Trial and error at an ArsR-family regulator: what each change did to a designed minibinder

The most distinctive residue of this site is a threonine at the exposed turn between two β-strands of the target, flanked by arginines and touched by several binder side chains at once. The target is a transcriptional regulator of the ArsR family from Aminomonas paucivorans, and the chain used may be only one domain of it. ArsR-family proteins are typically winged-helix repressors that bind DNA.

Target sequence: MTEPHEPHLDLDTCTDLLKALAHPVRLRMVLALEGGERCACELADLSPCDRTTSSKHLAVLREAGIVEDRREGTRILYSLKLSCVLSMLRCVNRFADPASDPGGCACSLPKEEPQRRKES
Starting binder, a 91-residue minibinder: GPDSAAELANLSAKQLLKRLAKTAKELAKAEDDDEVDRLMRRGVRIALQAIKVGVSKEQAVDAYWDAMKEAGKHPGDGPMSFELNDVYDAN

Predicted complex (target, then binder):
């Protein structure tokens, strides 16, 4: 349901996506995929979790549409399907540590309001 | 009982592939962490015996993947996918 003057947002889809990202292991897996495909075993090694728990994390990411997988022989390779998540995570990280990005993210930039109340 | 190593030692390659497929279908339905852990250990035992009787990695992975698809699950989501590769590569 959308209002006439607001951007259309599918709040259920957005909520499911955000819930899928709300875990440090899953964030680590997403960040590890920045450079390209990685096998499920490599992703599982990113955390102290056993293979069963790591597989559940990968399934959560896949069900939310964040990653996709393909078979290569007897192996499963994962890649980012929704790569814009990386930009979102970097923006959040720049806010938490502004010194790591001297150019800043949009969250730290002044807003443009030159015509807002110039008669005052 | 569960498929012990002693019980598995008497099974043919065909029977071992059927047991792997059955384990995969049970894994596809399992939601309890303890049940998943038990089924994963069973799958490893079956794979180890399958190696001994000459079942190839491709045969074992195909049996697992076909069973996951029959159960309505994406085979890439199952933890057994990379466990089968690990078991075969180590042996």
């Amino acid at each position: 349901m959308t209002e006439p003057h607001e951007p259309h947002l599918d709040l259920d889809t957005c909520t499911d996506l955000l819930k899928a990202l709300a875990h440090p292991v899953r964030l680590r897996m997403v960040l590890a995929l920045e450079g390209g495909e990685r096998c499920a075993c490599e992703l599982a090694d990113l955390s102290p979790c056993d293979r069963t728990t790591s597989s559940k994390h990968l399934a959560v990411l896949r069900e939310a549409g964040i990653v996709e997988d393909r078979r290569e022989g007897t192996r499963i390779l994962y890649s980012l399907k929704l790569s814009c998540v990386l930009s979102m995570l970097r923006c959040v990280n720049r806010f938490a540590d502004p010194a790591s990005d001297p150019g800043g993210c949009a969250c730290s930039l002044p807003k443009e309001e030159p015509q807002r109340r110039k008669e005052s | 009982g569960p498929d012990s190593a002693a019980e598995l030692a008497n099974l043919s390659a065909k029977q071992l592939l059927k047991r792997l497929a059955k384990t995969a279908k049970e894994l596809a339905k399992a939601e309890d962490d303890d049940e998943v852990d038990r089924l994963m250990r069973r799958g490893v035992r079956i794979a180890l015996q399958a190696i001994k009787v000459g079942v190839s990695k491709e045969q074992a992975v195909d049996a697992y993947w076909d069973a996951m698809k029959e159960a309505g699950k994406h085979p890439g989501d199952g933890p057994m996918s990379f466990e089968l590769n690990d078991v075969y590569d180590a042996n």

That threonine is Thr74. In the starting model, the binder's Lys57, Glu58 and Val61, all on helix 4, lay against it, and Asn85 on helix 5 hydrogen-bonded to it. Beside it, Trp65 covered the target's Arg71 and Ile76, while Asp62 formed a salt bridge with Arg71. On the target's helices, binder Phe82 sat against Ala40, Ala44, Arg51 and Ser55, and Pro79 met Thr52 and Ser55. Acidic binder residues paired with other basic ones: Asp33 with Lys56, Asp77 with Arg62, Asp86 with Arg51 and Asp89 with Arg75. Structures and binding effects alike were computed, never measured, so however plausible they look, they remain predictions. Each candidate below was compared with the baseline, the best design up to that point.

The first candidate carried L48R, on helix 3 of the binder. Predicted binding was unchanged, and the baseline stayed as it was. Neither the leucine nor the arginine reached the target, which probably explains why even a swap from greasy to charged made no difference.

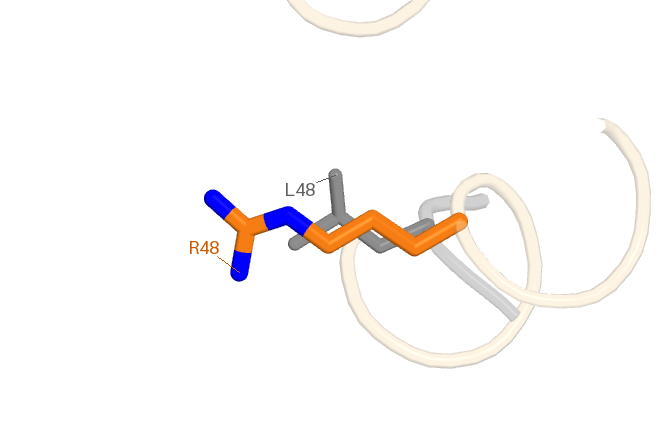
L48R, with the old side chain in gray and the new one in orange; the target's residues are blue in these close-ups, but none is near enough to be drawn here. Only one of the repeated predictions is pictured each time, with dashes for its possible hydrogen bonds; the discussion ignores those that don't recur across predictions.

Next came D62S, on helix 4. Predicted binding was again unchanged, and Asp62 was kept. The aspartate's salt bridge with the target's Arg71 disappeared, and serine made no lasting contact of its own. Trp65 gained contact with Thr74 and Asn85 with Arg75, which may have made up for the lost charge pair.

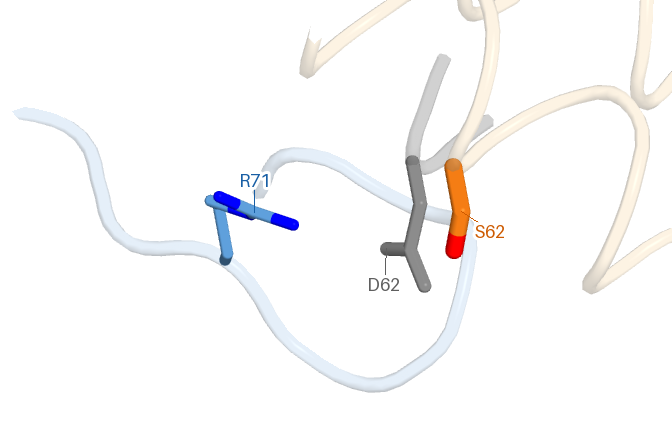
D62S beside the target's Arg71.

The candidate E58L altered another helix 4 position, and its predicted binding was unchanged, so the glutamate remained. Both side chains rested on the target's Thr74. That contact seems not to need a charge, since an oily side chain filled the same role.

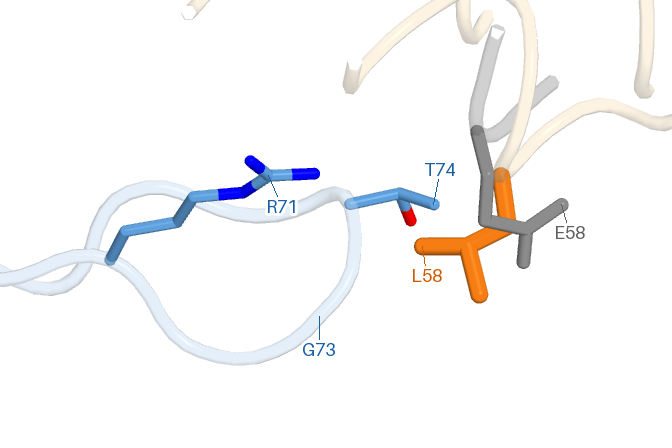
E58L near the target's Arg71, Gly73 and Thr74.

D77Y fell in the loop before helix 5. Predicted binding was unchanged, and the change was not adopted. Asp77 had paired with Arg62, despite lying close to the like-charged Glu63, and its backbone had bonded to Ser55; the tyrosine kept none of this. Trp65 and Asn85 both moved onto Arg75, a possible compensation for these losses and for weaker contacts elsewhere.

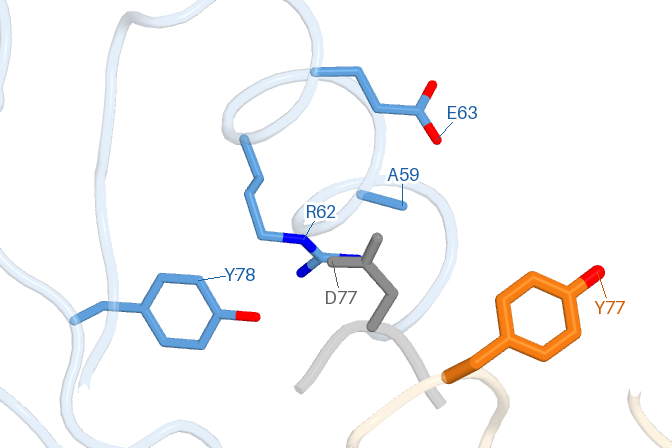
D77Y near the target's Ala59, Arg62, Glu63 and Tyr78.

The candidate V36N/D77A paired a helix 3 change with a smaller residue at the same loop position. Predicted binding was unchanged, and neither change was carried forward. Asn36 lost valine's contact with Thr52, and Ala77 gave up the salt bridge with Arg62 while keeping the backbone hydrogen bond to Ser55. The contacts do not show why these losses cost nothing, and the pair cannot be separated.

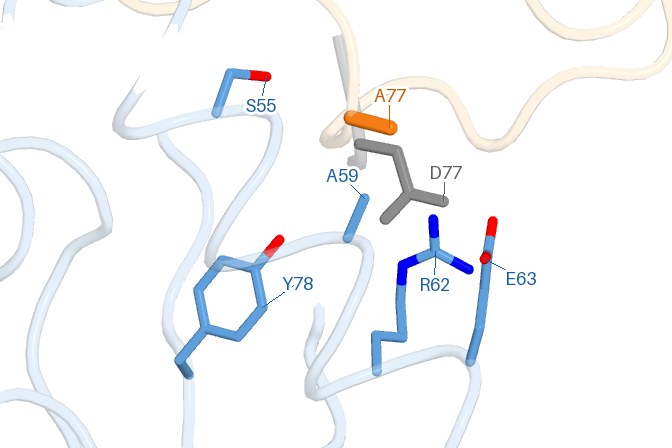
D77A, one of the two changes, near the target's Ser55, Ala59, Arg62, Glu63 and Tyr78.

V61F/F82M changed helix 4 and helix 5 together. Predicted binding was much stronger, and both changes entered the baseline. Val61 had touched only Thr74, whereas Phe61 also reached Arg71 and Ile76. Met82 kept all of phenylalanine's contacts and added Cys41. A larger aromatic ring on one side and a flexible, greasy side chain on the other plausibly suit these surfaces, but the gain cannot be divided between them.

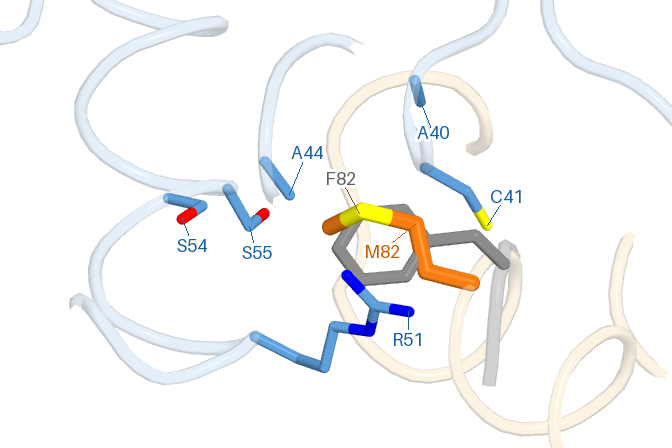
F82M, one of the two changes, among the target's Ala40, Cys41, Ala44, Arg51, Ser54 and Ser55.

F61M/W65Y then altered two neighboring helix 4 positions. Predicted binding was unchanged, so Phe61 and Trp65 stayed. Met61 held on to Thr74 but let go of Arg71 and Ile76. Tyr65 still covered those two, and also touched Thr74 and hydrogen-bonded to its backbone. One residue may have offset the other, though the pair does not prove it.

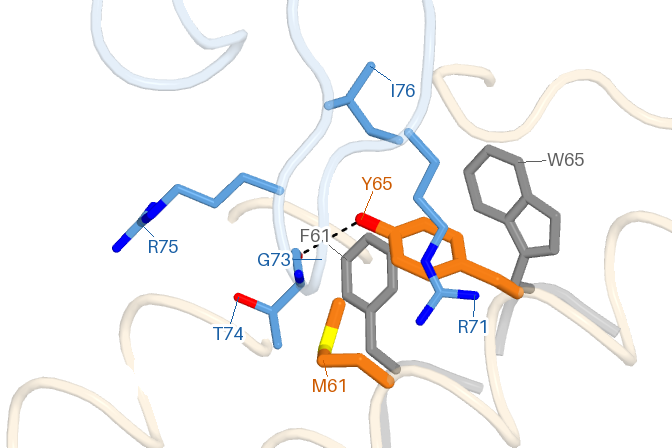
F61M and W65Y near the target's Arg71, Gly73, Thr74, Arg75 and Ile76.

K57E reversed a charge on helix 4, and predicted binding was weaker; lysine was retained. Lys57 had rested on Thr74, but the shorter glutamate only grazed it. Glu58 also lost its contact with Thr74, and Asn85 its hydrogen bond to that residue. The likeliest reason is looser coverage of the threonine, which the nearby positive charge of Arg75 did not rescue.

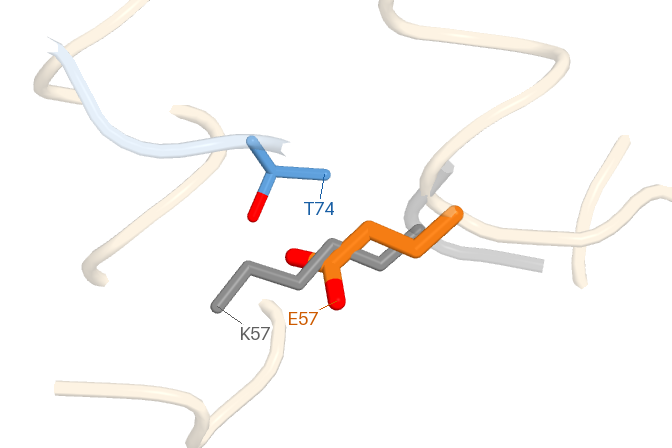
K57E beside the target's Thr74.

With N85L on helix 5, predicted binding was unchanged, and the asparagine remained. Its side chain had hydrogen-bonded to both the backbone and the side chain of Thr74. Leucine replaced those bonds with greasy contact against the same residue, perhaps a fair exchange.

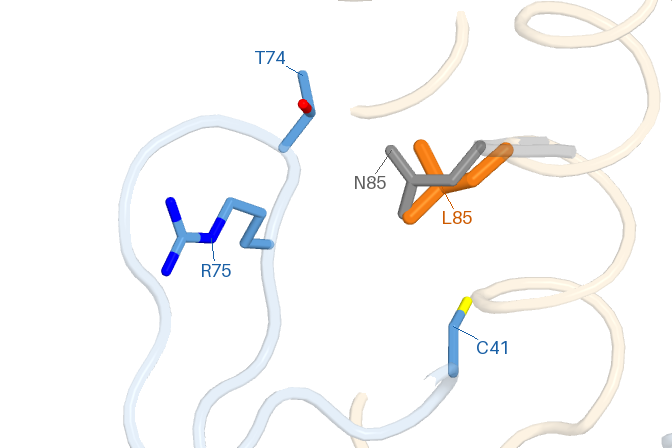
N85L near the target's Cys41, Thr74 and Arg75.

G76A added a single methyl group in the loop before helix 5. Predicted binding was improved, and alanine joined the baseline. Gly76 had made a backbone hydrogen bond to Tyr78; in the new model that bond was absent, but Ala76 touched Asp69 and Ile76. The small nonpolar contact with Ile76 probably helped.

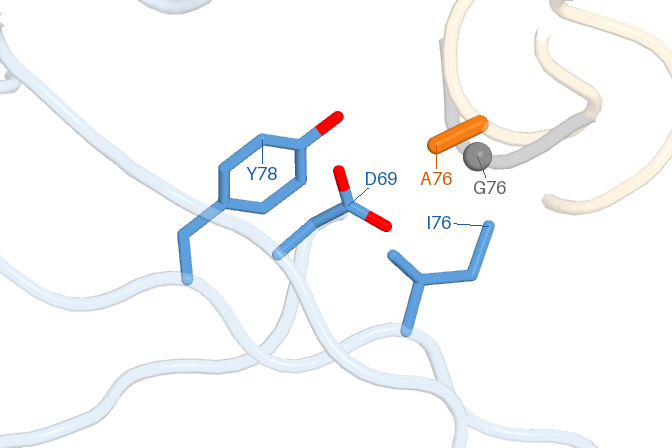
G76A near the target's Asp69, Ile76 and Tyr78.

G78S made a small change two residues further along the same loop. Predicted binding was unchanged, and glycine was kept. Either residue came only marginally close to Ser55, so there was little for the added hydroxyl to alter.

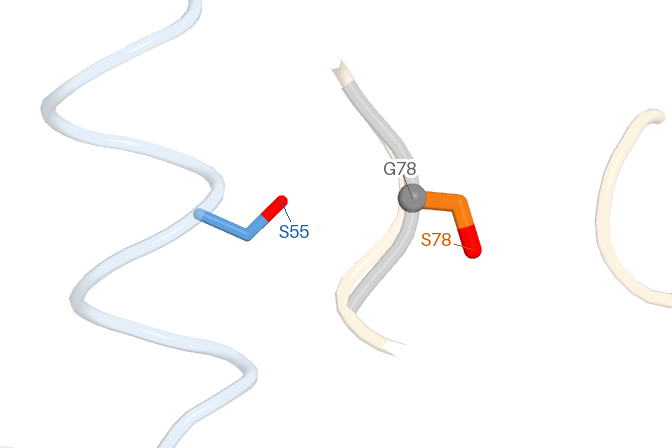
G78S beside the target's Ser55.

The candidate E83M was on helix 5, and its predicted binding was improved; methionine entered the baseline. By this stage Glu83 made only slight contact with Arg51, and Met83 made no lasting contact at all. The backbone hydrogen bond from Ala76 to Tyr78 returned, but nothing ties that clearly to position 83, so the contacts leave the gain largely unexplained.

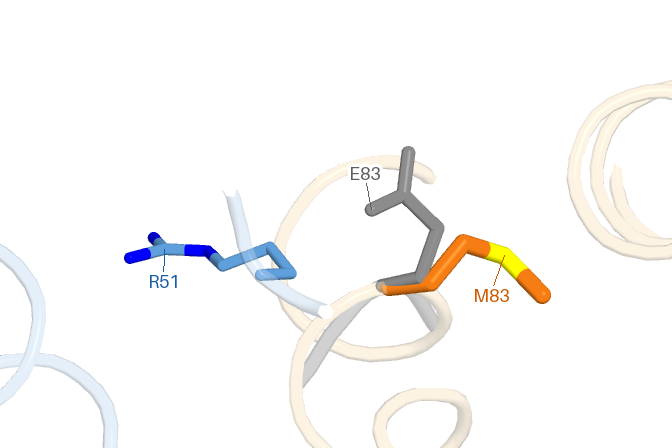
E83M beside the target's Arg51.

P79K, at the start of helix 5, made predicted binding much weaker, and proline was restored. Pro79 had nestled against Arg51, Thr52 and Ser55, while Lys79 kept only Thr52. A positive charge introduced near Arg51 and Lys56 would probably be repelled, in addition to the lost contact.

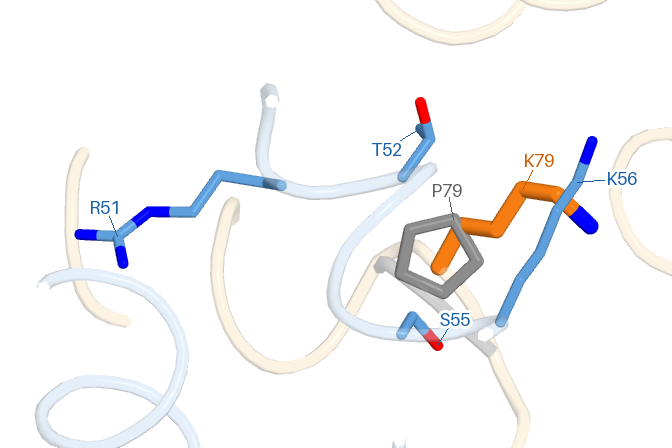
P79K near the target's Arg51, Thr52, Ser55 and Lys56.

E58H returned to helix 4, with predicted binding unchanged, and the baseline kept its glutamate. Histidine still lay on Thr74 and also touched Gly73. As with leucine earlier, the contact with the threonine survived, which probably matters more here than the side chain's polarity.

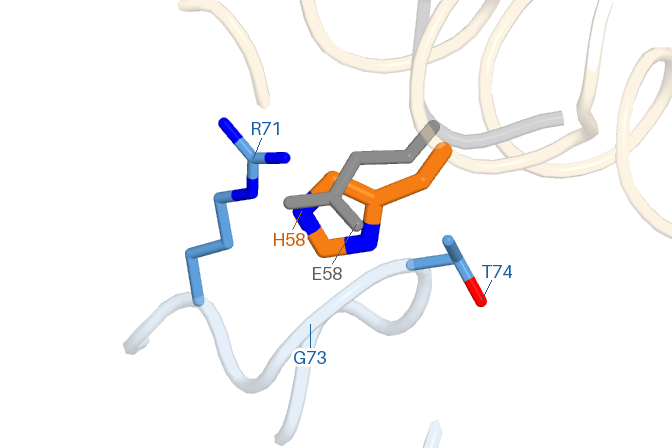
E58H near the target's Arg71, Gly73 and Thr74.

In M82Y, a bulkier aromatic replaced the helix 5 methionine. Predicted binding was reduced, and Met82 stayed. Tyrosine touched Ala40, Ala44, Arg51 and Ser55 but lost Cys41, and Pro79 lost Arg51. The rigid, more polar ring probably fit this mostly small, nonpolar patch less well.

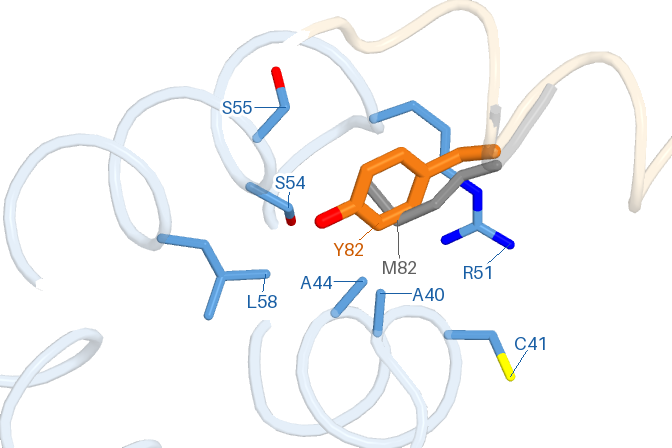
M82Y among the target's Ala40, Cys41, Ala44, Arg51, Ser54 and Ser55.

D62S was tried again, now on the updated baseline. Predicted binding was once more unchanged, and aspartate remained. This time the serine hydrogen-bonded to Arg71 in place of the salt bridge, so a polar partner may be enough there.

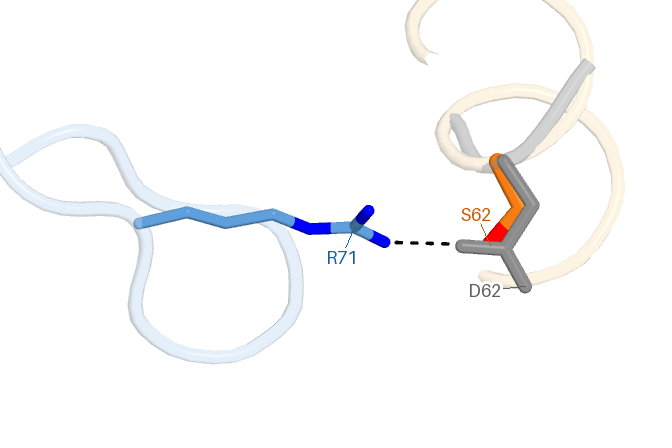
D62S beside the target's Arg71, on the updated baseline.

G78S was also repeated, on a baseline that now contained Met83. Predicted binding was improved, and serine was adopted. Ser78 itself still only skimmed Ser55, but the binder's Ser81 gained contact with Ile76. Why the same change helped here and not before is not clear from the contacts.

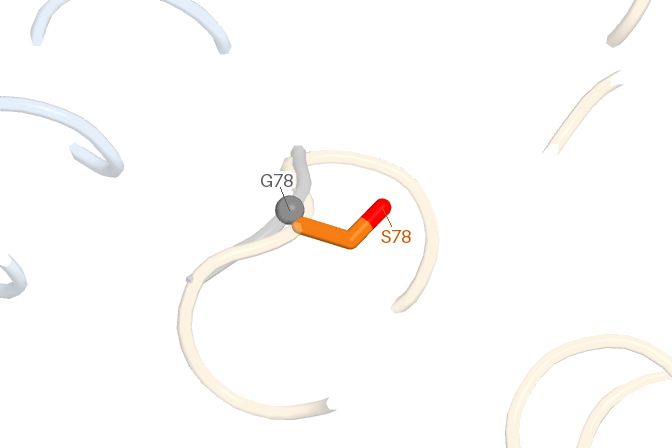
G78S on the updated baseline, with no target residue near enough to be drawn.

Y64L, on helix 4, left predicted binding unchanged, and tyrosine was kept. Tyr64 had only brushed Ile76, and Leu64 did not reach the target. With so little contact to begin with, the position probably had little to lose.

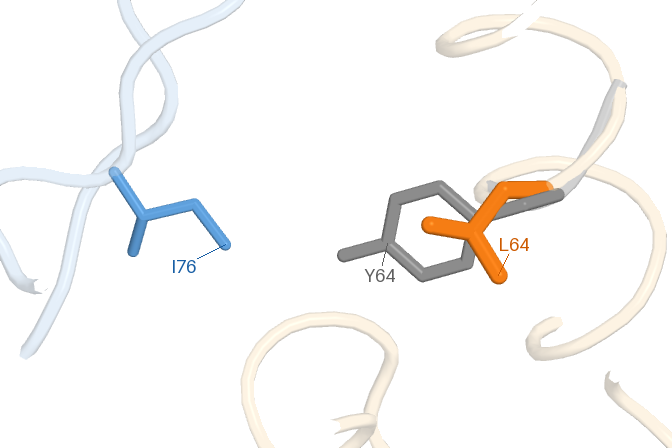
Y64L beside the target's Ile76.

The best design was therefore the one carrying V61F, F82M, G76A, E83M and G78S, with predicted binding much stronger than the start.

Final binder: GPDSAAELANLSAKQLLKRLAKTAKELAKAEDDDEVDRLMRRGVRIALQAIKVGVSKEQAFDAYWDAMKEAGKHPADSPMSMMLNDVYDAN

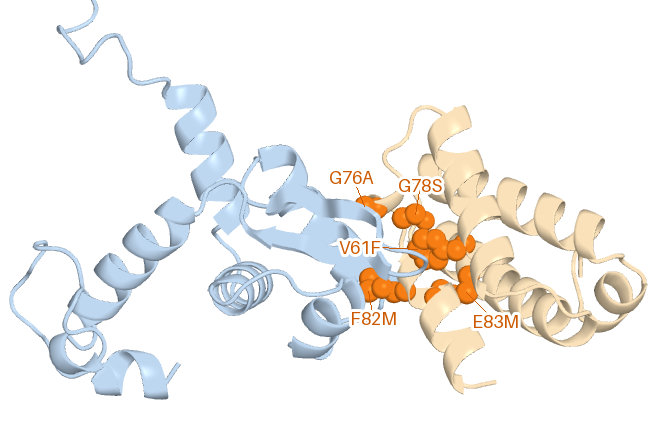
The whole final complex, with the target in pale blue, the binder in pale orange and the side chains that differ from the start as orange spheres.

Taken together, the predictions favor a binder that covers Thr74 and the neighboring Arg71 and Ile76 with broad side chains from helix 4. Phe61 and Trp65 did this in the final model, although Met61 with Tyr65 was predicted to do about as well. Lys57 was preferred to glutamate, while position 58 accepted glutamate, leucine or histidine, all of which kept contact with the threonine.

Against the target's Ala40, Cys41, Ala44, Arg51 and Ser55, the predictions favor methionine at position 82 over tyrosine; its advantage over the original phenylalanine was never tested apart from V61F. Position 79 wants the compact, uncharged proline, and a lysine beside Arg51 and Lys56 is the clearest thing to avoid. In the loop, alanine at 76 was favored over glycine, and serine at 78 helped only in the later baseline.

The acidic residues suit a site rich in arginine, but single salt bridges looked replaceable: Asp62 gave way to serine twice without a predicted cost, and Asp77 to tyrosine, or to alanine alongside V36N. Asn85 was likewise exchangeable with leucine. Met83 was favored over glutamate for reasons the contacts do not reveal, a reminder to treat that preference as an observation rather than a rule.